Scientist: Our target is a DUF4019 domain-containing protein from Acidobacteriota. The site is a face of beta strands with neighbouring loops and helices, and the binder is a helical miniprotein of 85 residues.

The target sequence: MPAGAQTVLDASIEDIDAGRYEKLYQEAADEWRQSATLEQSETTLRTLHEKLGSVRVRDFETAREEQTSTAPIPGHSLIVIYQTSFERGRGMETFTLVEHGGRWYLARYFVSSTALK

The starting binder: SKEFLEFFKVALEQAINMLEENGKPDFFELDRMFDAMVVFAEEYPEFQELFEEFRKLLREKSADNVEGLIEVLKKMLEVADKLEQ

Predicted starting complex, target first:
């Protein structure tokens, strides 16, 4: 994994776990801010935390580095997947990072879990 | 891993339930789920055609394509069920 991407991923994880959602949003890629408002983002993240609880363990599943002209995000991107144990259930976390101007940014965050049904 | 396939199935079920209950797509949510599909389709080539069909529907962003979205997601779920065996 590119060193700059690892740094951003680690910072994003820390912000999510600490509930620093506005910081996460303001430091995210333009793609995130173009797709959702701060209020939508905070509501989504707070709801995830309410249903799942805090993370107990993250187990790395895979990472996929892409250079494309199309999806998931045009350009240089990295998709990182964890199998995650939360207080109230297990799930899968997907982090999508994008490189712009030699710097990495979190573009998307997705969670699936039986506790969210 | 088996857990990867399991939670991909959970993601498909979440999307189907949302579409069936709401009667309209939440494209913010569907776009985020799409990234997991990219990784999944590369690991399991059986999903490539369905993945491309789903991507096409997402690009259209039509509120009227709920049934098409559900159909593709259900087909993906059927393939995932067969892979678990």
């Amino acid at each position: 994994m590119p060193a700059g991407a690892q740094t951003v991923l680690d910072a994003s994880i820390e912000d999510i776990d600490a509930g620093r959602y506005e910081k996460l949003y303001q430091e995210a890629a333009d793609e995130w801010r173009q797709s959702a408002t701060l209020e939508q983002s905070e509501t989504t993240l707070r709801t995830l935390h309410e249903k799942l609880g805090s993370v107990r363990v993250r187990d790395f599943e895979t990472a996929r580095e892409e250079q494309t002209s199309t999806a998931p995000i045009p350009g240089h991107s990295l998709i990182v997947i964890y199998q995650t144990s939360f207080e109230r259930g297990r799930g899968m976390e997907t982090f999508t990072l994008v490189e712009h101007g030699g710097r990495w940014y979190l573009a998307r965050y997705f969670v699936s879990s039986t506790a969210l049904k | 891993s088996k857990e990867f396939l399991e939670f991909f199935k959970v993601a498909l079920e979440q999307a189907i339930n949302m579409l069936e209950e709401n009667g309209k797509p939440d494209f913010f949510e569907l776009d985020r789920m799409f990234d997991a599909m990219v990784v999944f389709a590369e690991e399991y080539p059986e999903f490539q055609e369905l993945f491309e069909e789903f991507r096409k529907l997402l690009r259209e962003k039509s509120a009227d394509n709920v049934e098409g979205l559900i159909e593709v997601l259900k087909k993906m779920l059927e393939v995932a069920d067969k892979l678990e065996q």

Colleague: Every structure and outcome we discuss is computed, and none is measured. The starting binder lays its first two helices across the site. Each mutant is built on the current lead, the best design so far, and compared with it.

Scientist: Take valine 10 to isoleucine in helix 1. The valine rests on target Ser112, Ser113 and Thr114.

Colleague: Predicted affinity is essentially unchanged, so valine stays. Isoleucine keeps those neighbours and reaches target Lys117, with no evident benefit.

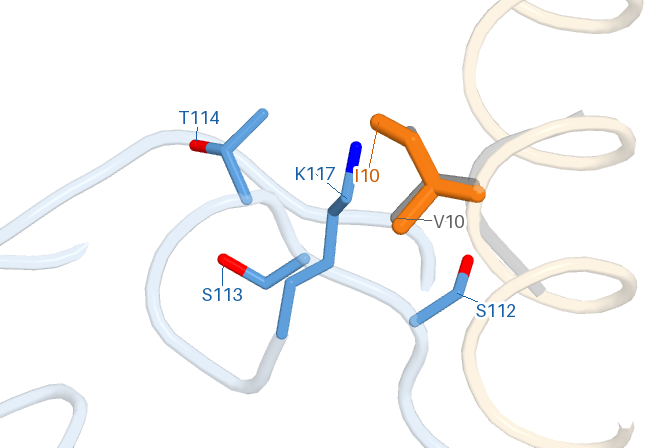
Valine 10 to isoleucine, old side chain gray and new orange, with target Ser112, Ser113, Thr114 and Lys117 in blue. Only one of the repeated predictions is pictured each time, with dashes for its possible hydrogen bonds; the text goes by what most predictions agree on, which may be fewer bonds.

Scientist: What about arginine 32 to glutamine, methionine 33 to leucine and glutamate 84 to leucine? In helix 2, Arg32 touches target Arg108 and Phe110 and hydrogen-bonds to the Tyr109 backbone, while Met33 meets Phe110. Binder Glu84 has no stable target partner.

Colleague: That mutant ranks worse. Glutamine preserves the arginine's contacts, but Leu33 only grazes Phe110. Looser packing there may contribute, though the replacements aren't separated.

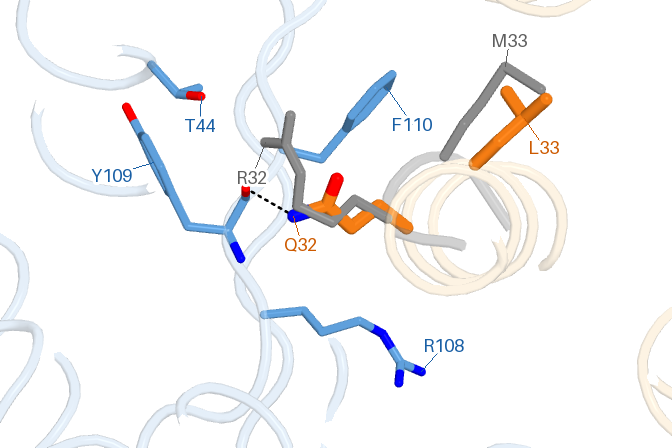
Arginine 32 to glutamine and methionine 33 to leucine, near target Arg108 and Phe110.

Scientist: And methionine 33 to tyrosine, phenylalanine 34 to leucine and valine 38 to methionine? The originals meet target Phe110, Pro72 and Ile79, respectively.

Colleague: The modelled interface deteriorates. Those contacts survive, and Met38 adds target Glu66 and Pro72, so the contacts don't explain the loss.

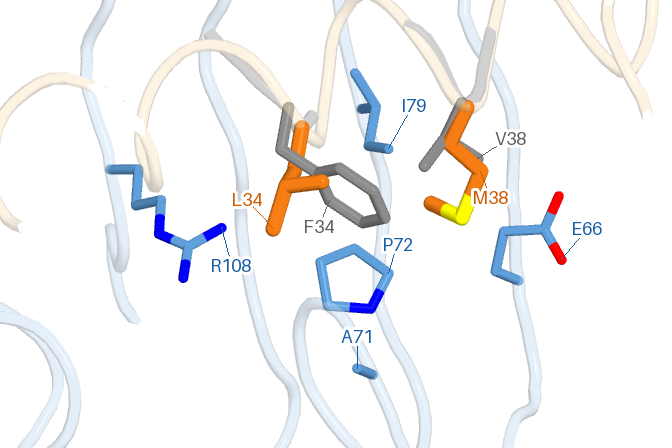
Valine 38 to methionine and phenylalanine 34 to leucine, near target Glu66, Pro72 and Ile79.

Scientist: Consider phenylalanine 4 to methionine, aspartate 35 to glutamate and arginine 55 to asparagine. Phe4 lies against target Glu61, Ile81 and Met92. Asp35 touches target Ile79, hydrogen-bonds to Thr96 and forms a salt bridge with Arg108. Binder Arg55 skims a target loop.

Colleague: Predicted affinity falls. Met4 keeps its neighbours and Asn55 leaves the loop, while Glu35 loses both the hydrogen bond and the salt bridge. Its extra carbon may misplace the charge.

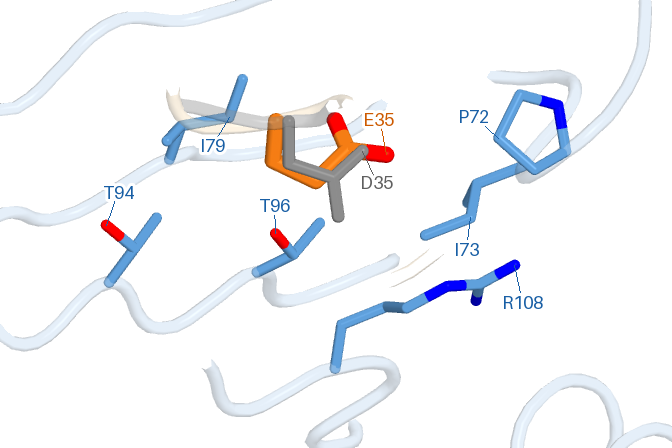
Aspartate 35 to glutamate, with target Ile79, Thr96 and Arg108.

Scientist: How about glutamate 29 to tyrosine in helix 2? The glutamate just brushes target Phe110.

Colleague: The modelled interface improves, and this becomes the current lead. Tyrosine settles against Phe110, probably because an aromatic ring covers that nonpolar side chain better than a carboxylate does.

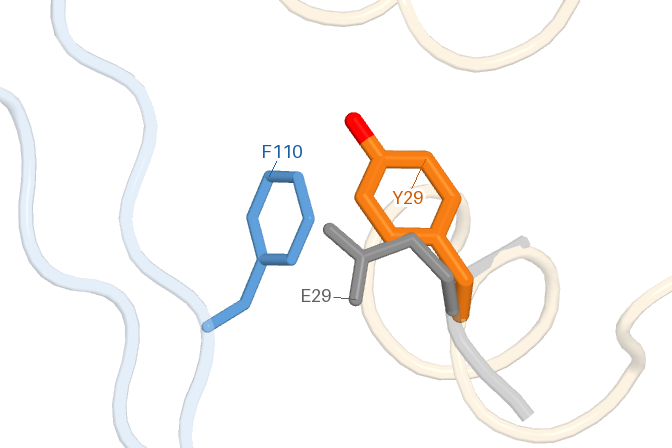
Glutamate 29 to tyrosine, beside target Phe110.

Scientist: Now arginine 32 to phenylalanine, aspartate 35 to leucine and alanine 36 to asparagine. The first two make those polar links to target Tyr109, Thr96 and Arg108; the alanine touches target Thr94.

Colleague: It ranks far worse. Asn36 hydrogen-bonds to Thr94, but the other polar links vanish. The new hydrophobic side chains still touch the target, and may leave its polar groups unsatisfied.

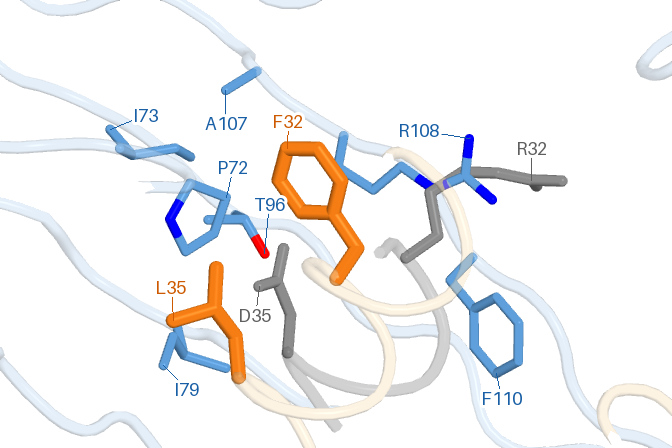
Arginine 32 to phenylalanine and aspartate 35 to leucine, near target Ile79, Thr96 and Arg108.

Scientist: What of alanine 11 to tyrosine, arginine 32 to methionine and methionine 33 to phenylalanine? All the originals contact target Phe110.

Colleague: The mutant is far inferior by the score, and its placement on the target is unreliable. Crowding around Phe110 is plausible, but only a guess.

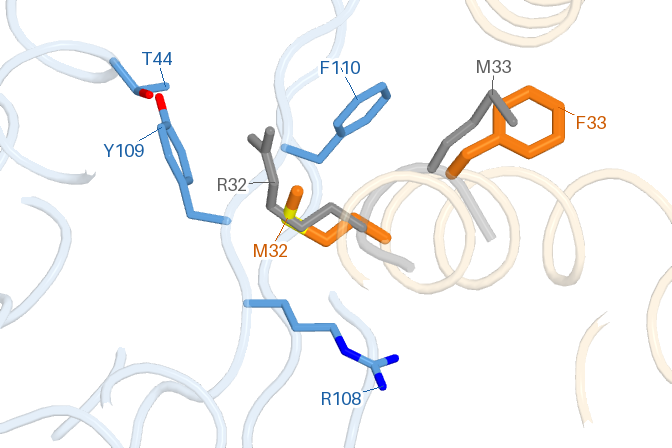
Arginine 32 to methionine and methionine 33 to phenylalanine, with target Arg108 and Phe110.

Scientist: Take phenylalanine 28 to threonine, tyrosine 29 to valine and aspartate 35 to isoleucine. These meet, in turn, target Ser35 and Ala36, Phe110, and the Thr96 and Arg108 pair.

Colleague: Predicted affinity falls sharply, and no trustworthy bound arrangement emerges. Losing two rings and the carboxylate together may remove too much of helix 2's grip.

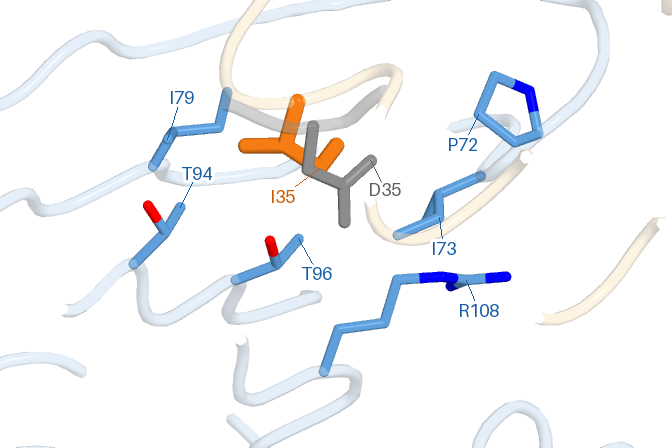
Aspartate 35 to isoleucine, with target Thr96 and Arg108.

Scientist: And glutamate 6 to asparagine, tyrosine 29 to glutamine and aspartate 35 to threonine? Glu6 grazes target Thr114; the others have the partners just described.

Colleague: The modelled interface deteriorates greatly. Asn6 has no lasting contact, Gln29 hardly reaches Phe110, and Thr35 touches Thr96 and Arg108 without the hydrogen bond or salt bridge. Either of the latter two replacements could be costly.

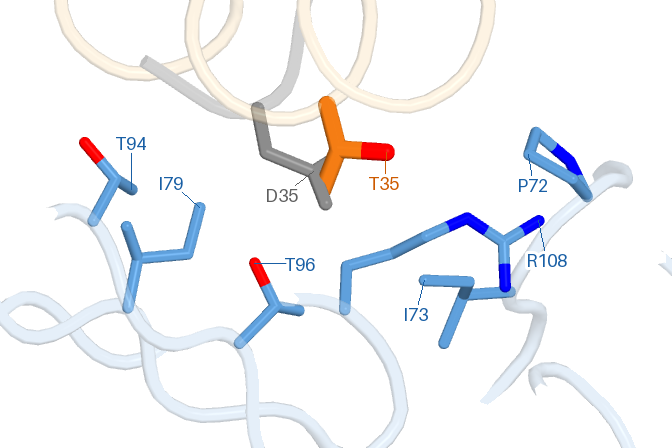
Aspartate 35 to threonine, with target Thr96 and Arg108.

Scientist: What does valine 38 to threonine do? The valine leans on target Arg64 and Ile79.

Colleague: It ranks about level, so valine stays. The similarly sized but polar threonine touches both only lightly, suggesting this packing contributes little.

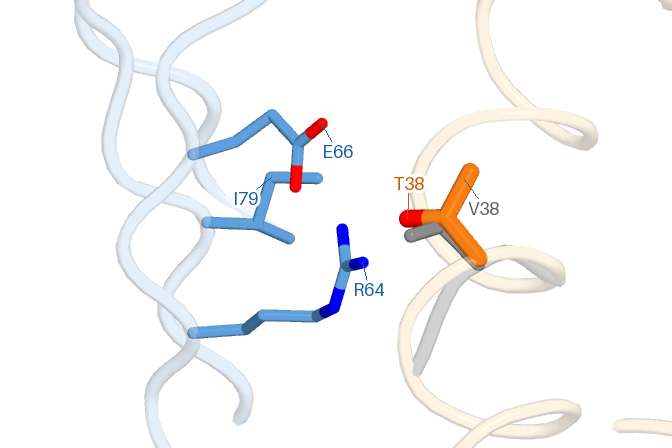
Valine 38 to threonine, with target Arg64, Glu66 and Ile79.

Scientist: And phenylalanine 4 to alanine? In the current lead, that ring contacts target Ile81 and Met92.

Colleague: Predicted affinity holds roughly steady, and the lead stands. Alanine merely brushes target Glu61, Gln83 and Met92, so this ring seems dispensable.

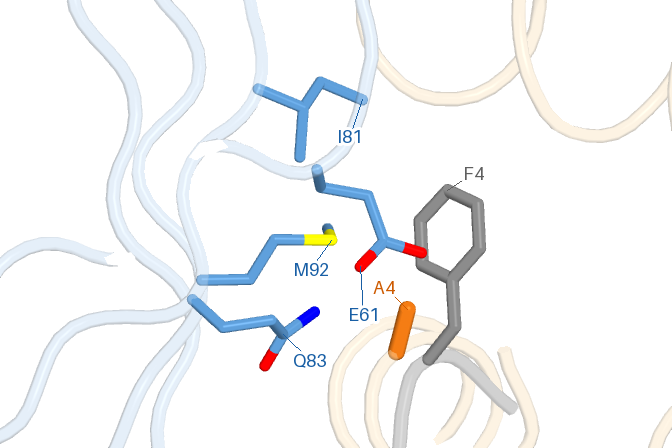
Phenylalanine 4 to alanine, with target Glu61, Ile81, Gln83 and Met92.

Scientist: One helical turn along is phenylalanine 7 to tyrosine. Phe7 sits among target Gln83, Arg90, Gly91, Met92, Ser112 and Ser113, with a backbone hydrogen bond to Ser112.

Colleague: This one is superior by the score and becomes the current lead. Tyrosine gives up Gln83 and that bond, keeps the other packing and reaches target Thr114. A ring with a polar tip may suit this partly polar patch.

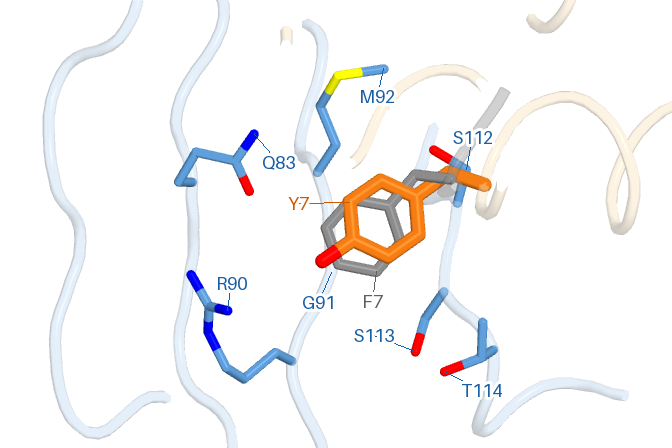
Phenylalanine 7 to tyrosine, with target Arg90, Met92, Ser112 and Thr114.

Scientist: Then tyrosine 7 to isoleucine, glutamate 13 to aspartate and arginine 55 to lysine? Tyr7 fills that patch, Glu13 pairs with target Lys117, and Arg55 skims target Thr70.

Colleague: The mutant ranks worse. Ile7 reaches only Gly91 and Ser112, while Asp13 and Lys55 have no stable partners. Reduced coverage and the lost salt bridge are both plausible causes.

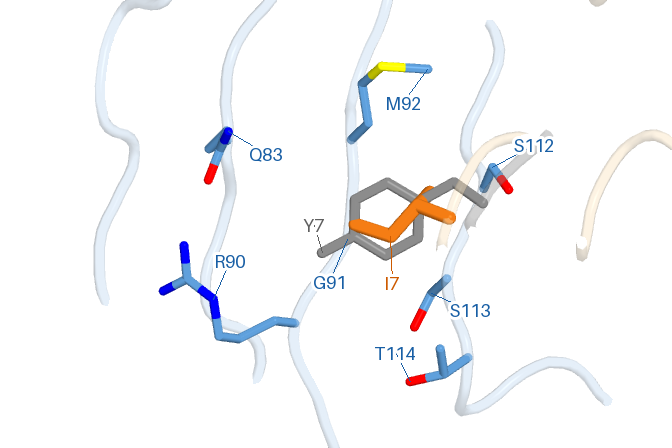
Tyrosine 7 to isoleucine, with target Gly91, Met92 and Ser112.

Scientist: What about methionine 33 to leucine alone, where methionine meets target Phe110?

Colleague: Predicted affinity falls. Leucine still contacts Phe110, but binder Arg32 loses its hydrogen bond and sits near the similarly charged target Arg108. The branched side chain may fit less easily than flexible methionine, disturbing its neighbours.

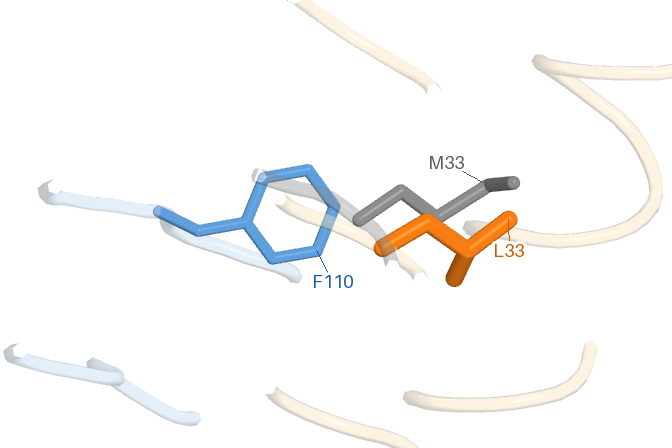
Methionine 33 to leucine, beside target Phe110.

Scientist: And arginine 32 to glutamate? The arginine lies on target Arg108 and Phe110 and bonds to the Tyr109 backbone.

Colleague: The modelled interface deteriorates severely. Glutamate keeps the packing, but loses the bond and forms no salt bridge with Arg108. Another negative charge beside binder Asp31 and Asp35 may be unfavorable, so the lost bond need not be the cause.

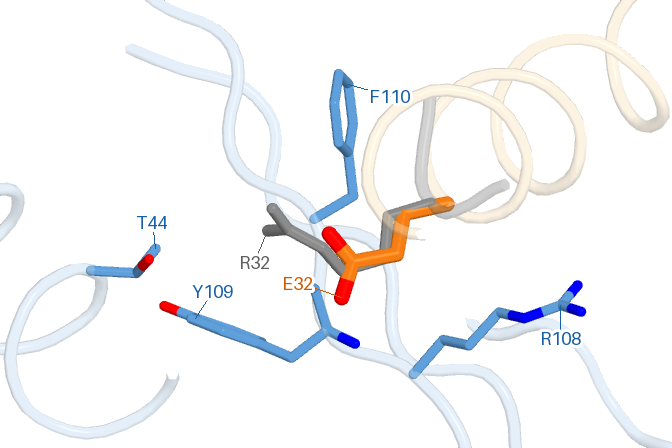
Arginine 32 to glutamate, with target Arg108, Tyr109 and Phe110.

Scientist: How does tyrosine 7 to aspartate fare? The ring spans target Arg90 through Met92 and Ser112 through Thr114.

Colleague: It is far inferior by the score. Aspartate gains a salt bridge with Arg90 and a hydrogen bond to target Gln83, yet retains packing only against Met92. Those polar links apparently cannot replace a ring's broad coverage.

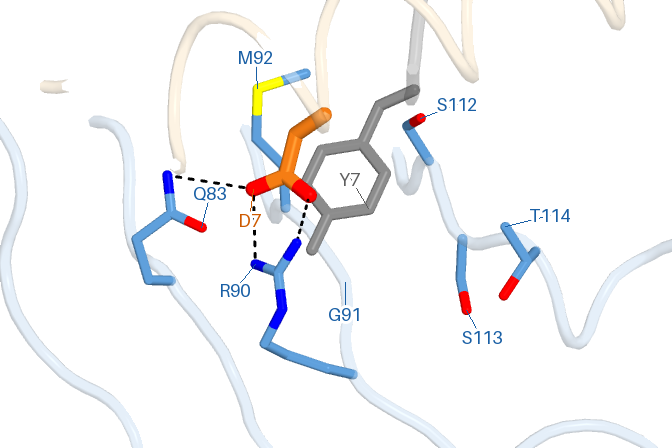
Tyrosine 7 to aspartate, with target Gln83, Arg90 and Met92.

Scientist: Consider glutamine 14 to methionine, arginine 32 to glycine and glutamate 42 to glycine. Gln14 now has no stable partner, Arg32 meets target Arg108 through Phe110, and Glu42 grazes target Arg64.

Colleague: Predicted affinity rises, and all three enter the current lead. Met14 rests against target Leu116, Gly32 scarcely reaches the target, and Gly42 loses contact. Binder Phe28 now also touches Arg108. The new hydrophobic contact may help, as may removing a positive charge near Arg108, but no replacement can be credited alone.

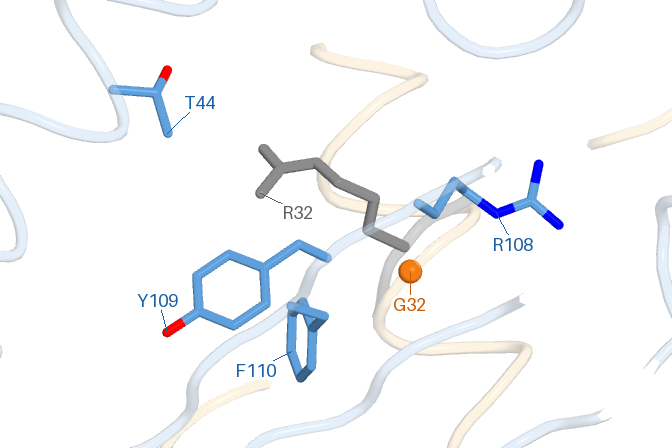
Arginine 32 to glycine, with target Arg108, Tyr109 and Phe110.

Scientist: What about glutamate 3 to arginine? Early in helix 1, the glutamate touches target Gln83.

Colleague: It ranks about the same and isn't kept. Arginine leaves Gln83 and approaches the positive target Arg90; solvent may screen the repulsion.

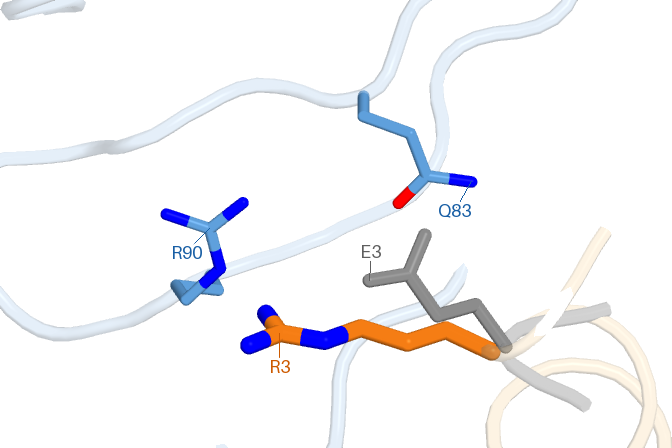
Glutamate 3 to arginine, with target Gln83 and Arg90.

Scientist: And alanine 63 to threonine, at a loop position with no lasting target contact?

Colleague: Predicted affinity hardly moves, so alanine stays. Threonine finds no partner either, which probably explains the tie.

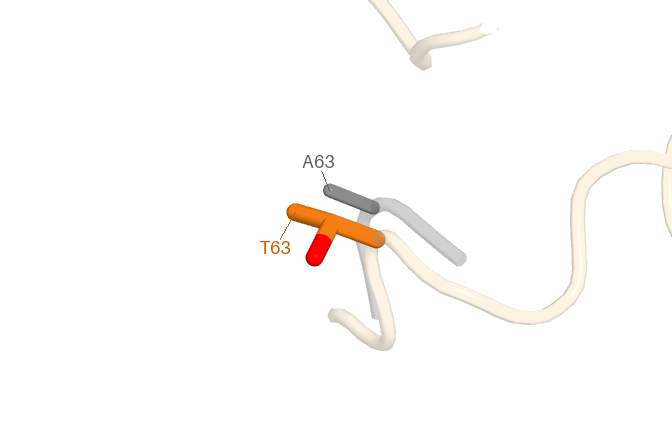
Alanine 63 to threonine, with no target residue close enough to show.

Scientist: Which design is best overall?

Colleague: The one carrying Tyr7, Met14, Tyr29, Gly32 and Gly42. It ranks far better than the start, and its interface is confidently predicted.

Its sequence: SKEFLEYFKVALEMAINMLEENGKPDFFYLDGMFDAMVVFAGEYPEFQELFEEFRKLLREKSADNVEGLIEVLKKMLEVADKLEQ

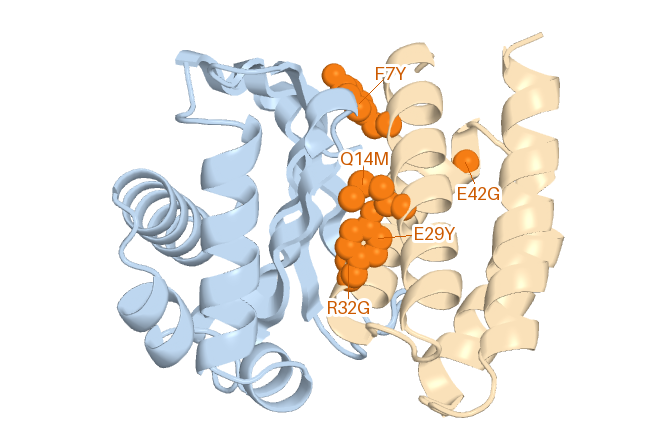
The final complex, target pale blue and binder pale orange, with side chains that differ from the start as orange spheres.

Scientist: So what does this target want from a binder?

Colleague: On helix 1, the predictions favor an aromatic residue at position 7, preferably tyrosine, against target Met92 and its polar neighbours. On helix 2, they favor Tyr29 and Met33 around target Phe110.

With support only from combined replacements, they also favor Asp35 for target Thr96 and Arg108, Glu13 for target Lys117, and Met14 for target Leu116, the last alongside glycines at 32 and 42. Binder positions 3, 4, 10, 38 and 63 tolerate the replacements tried singly.

The predictions argue against aspartate at 7, glutamate at 32 and leucine at 33, and every mutant that gives up Asp35 ranks worse.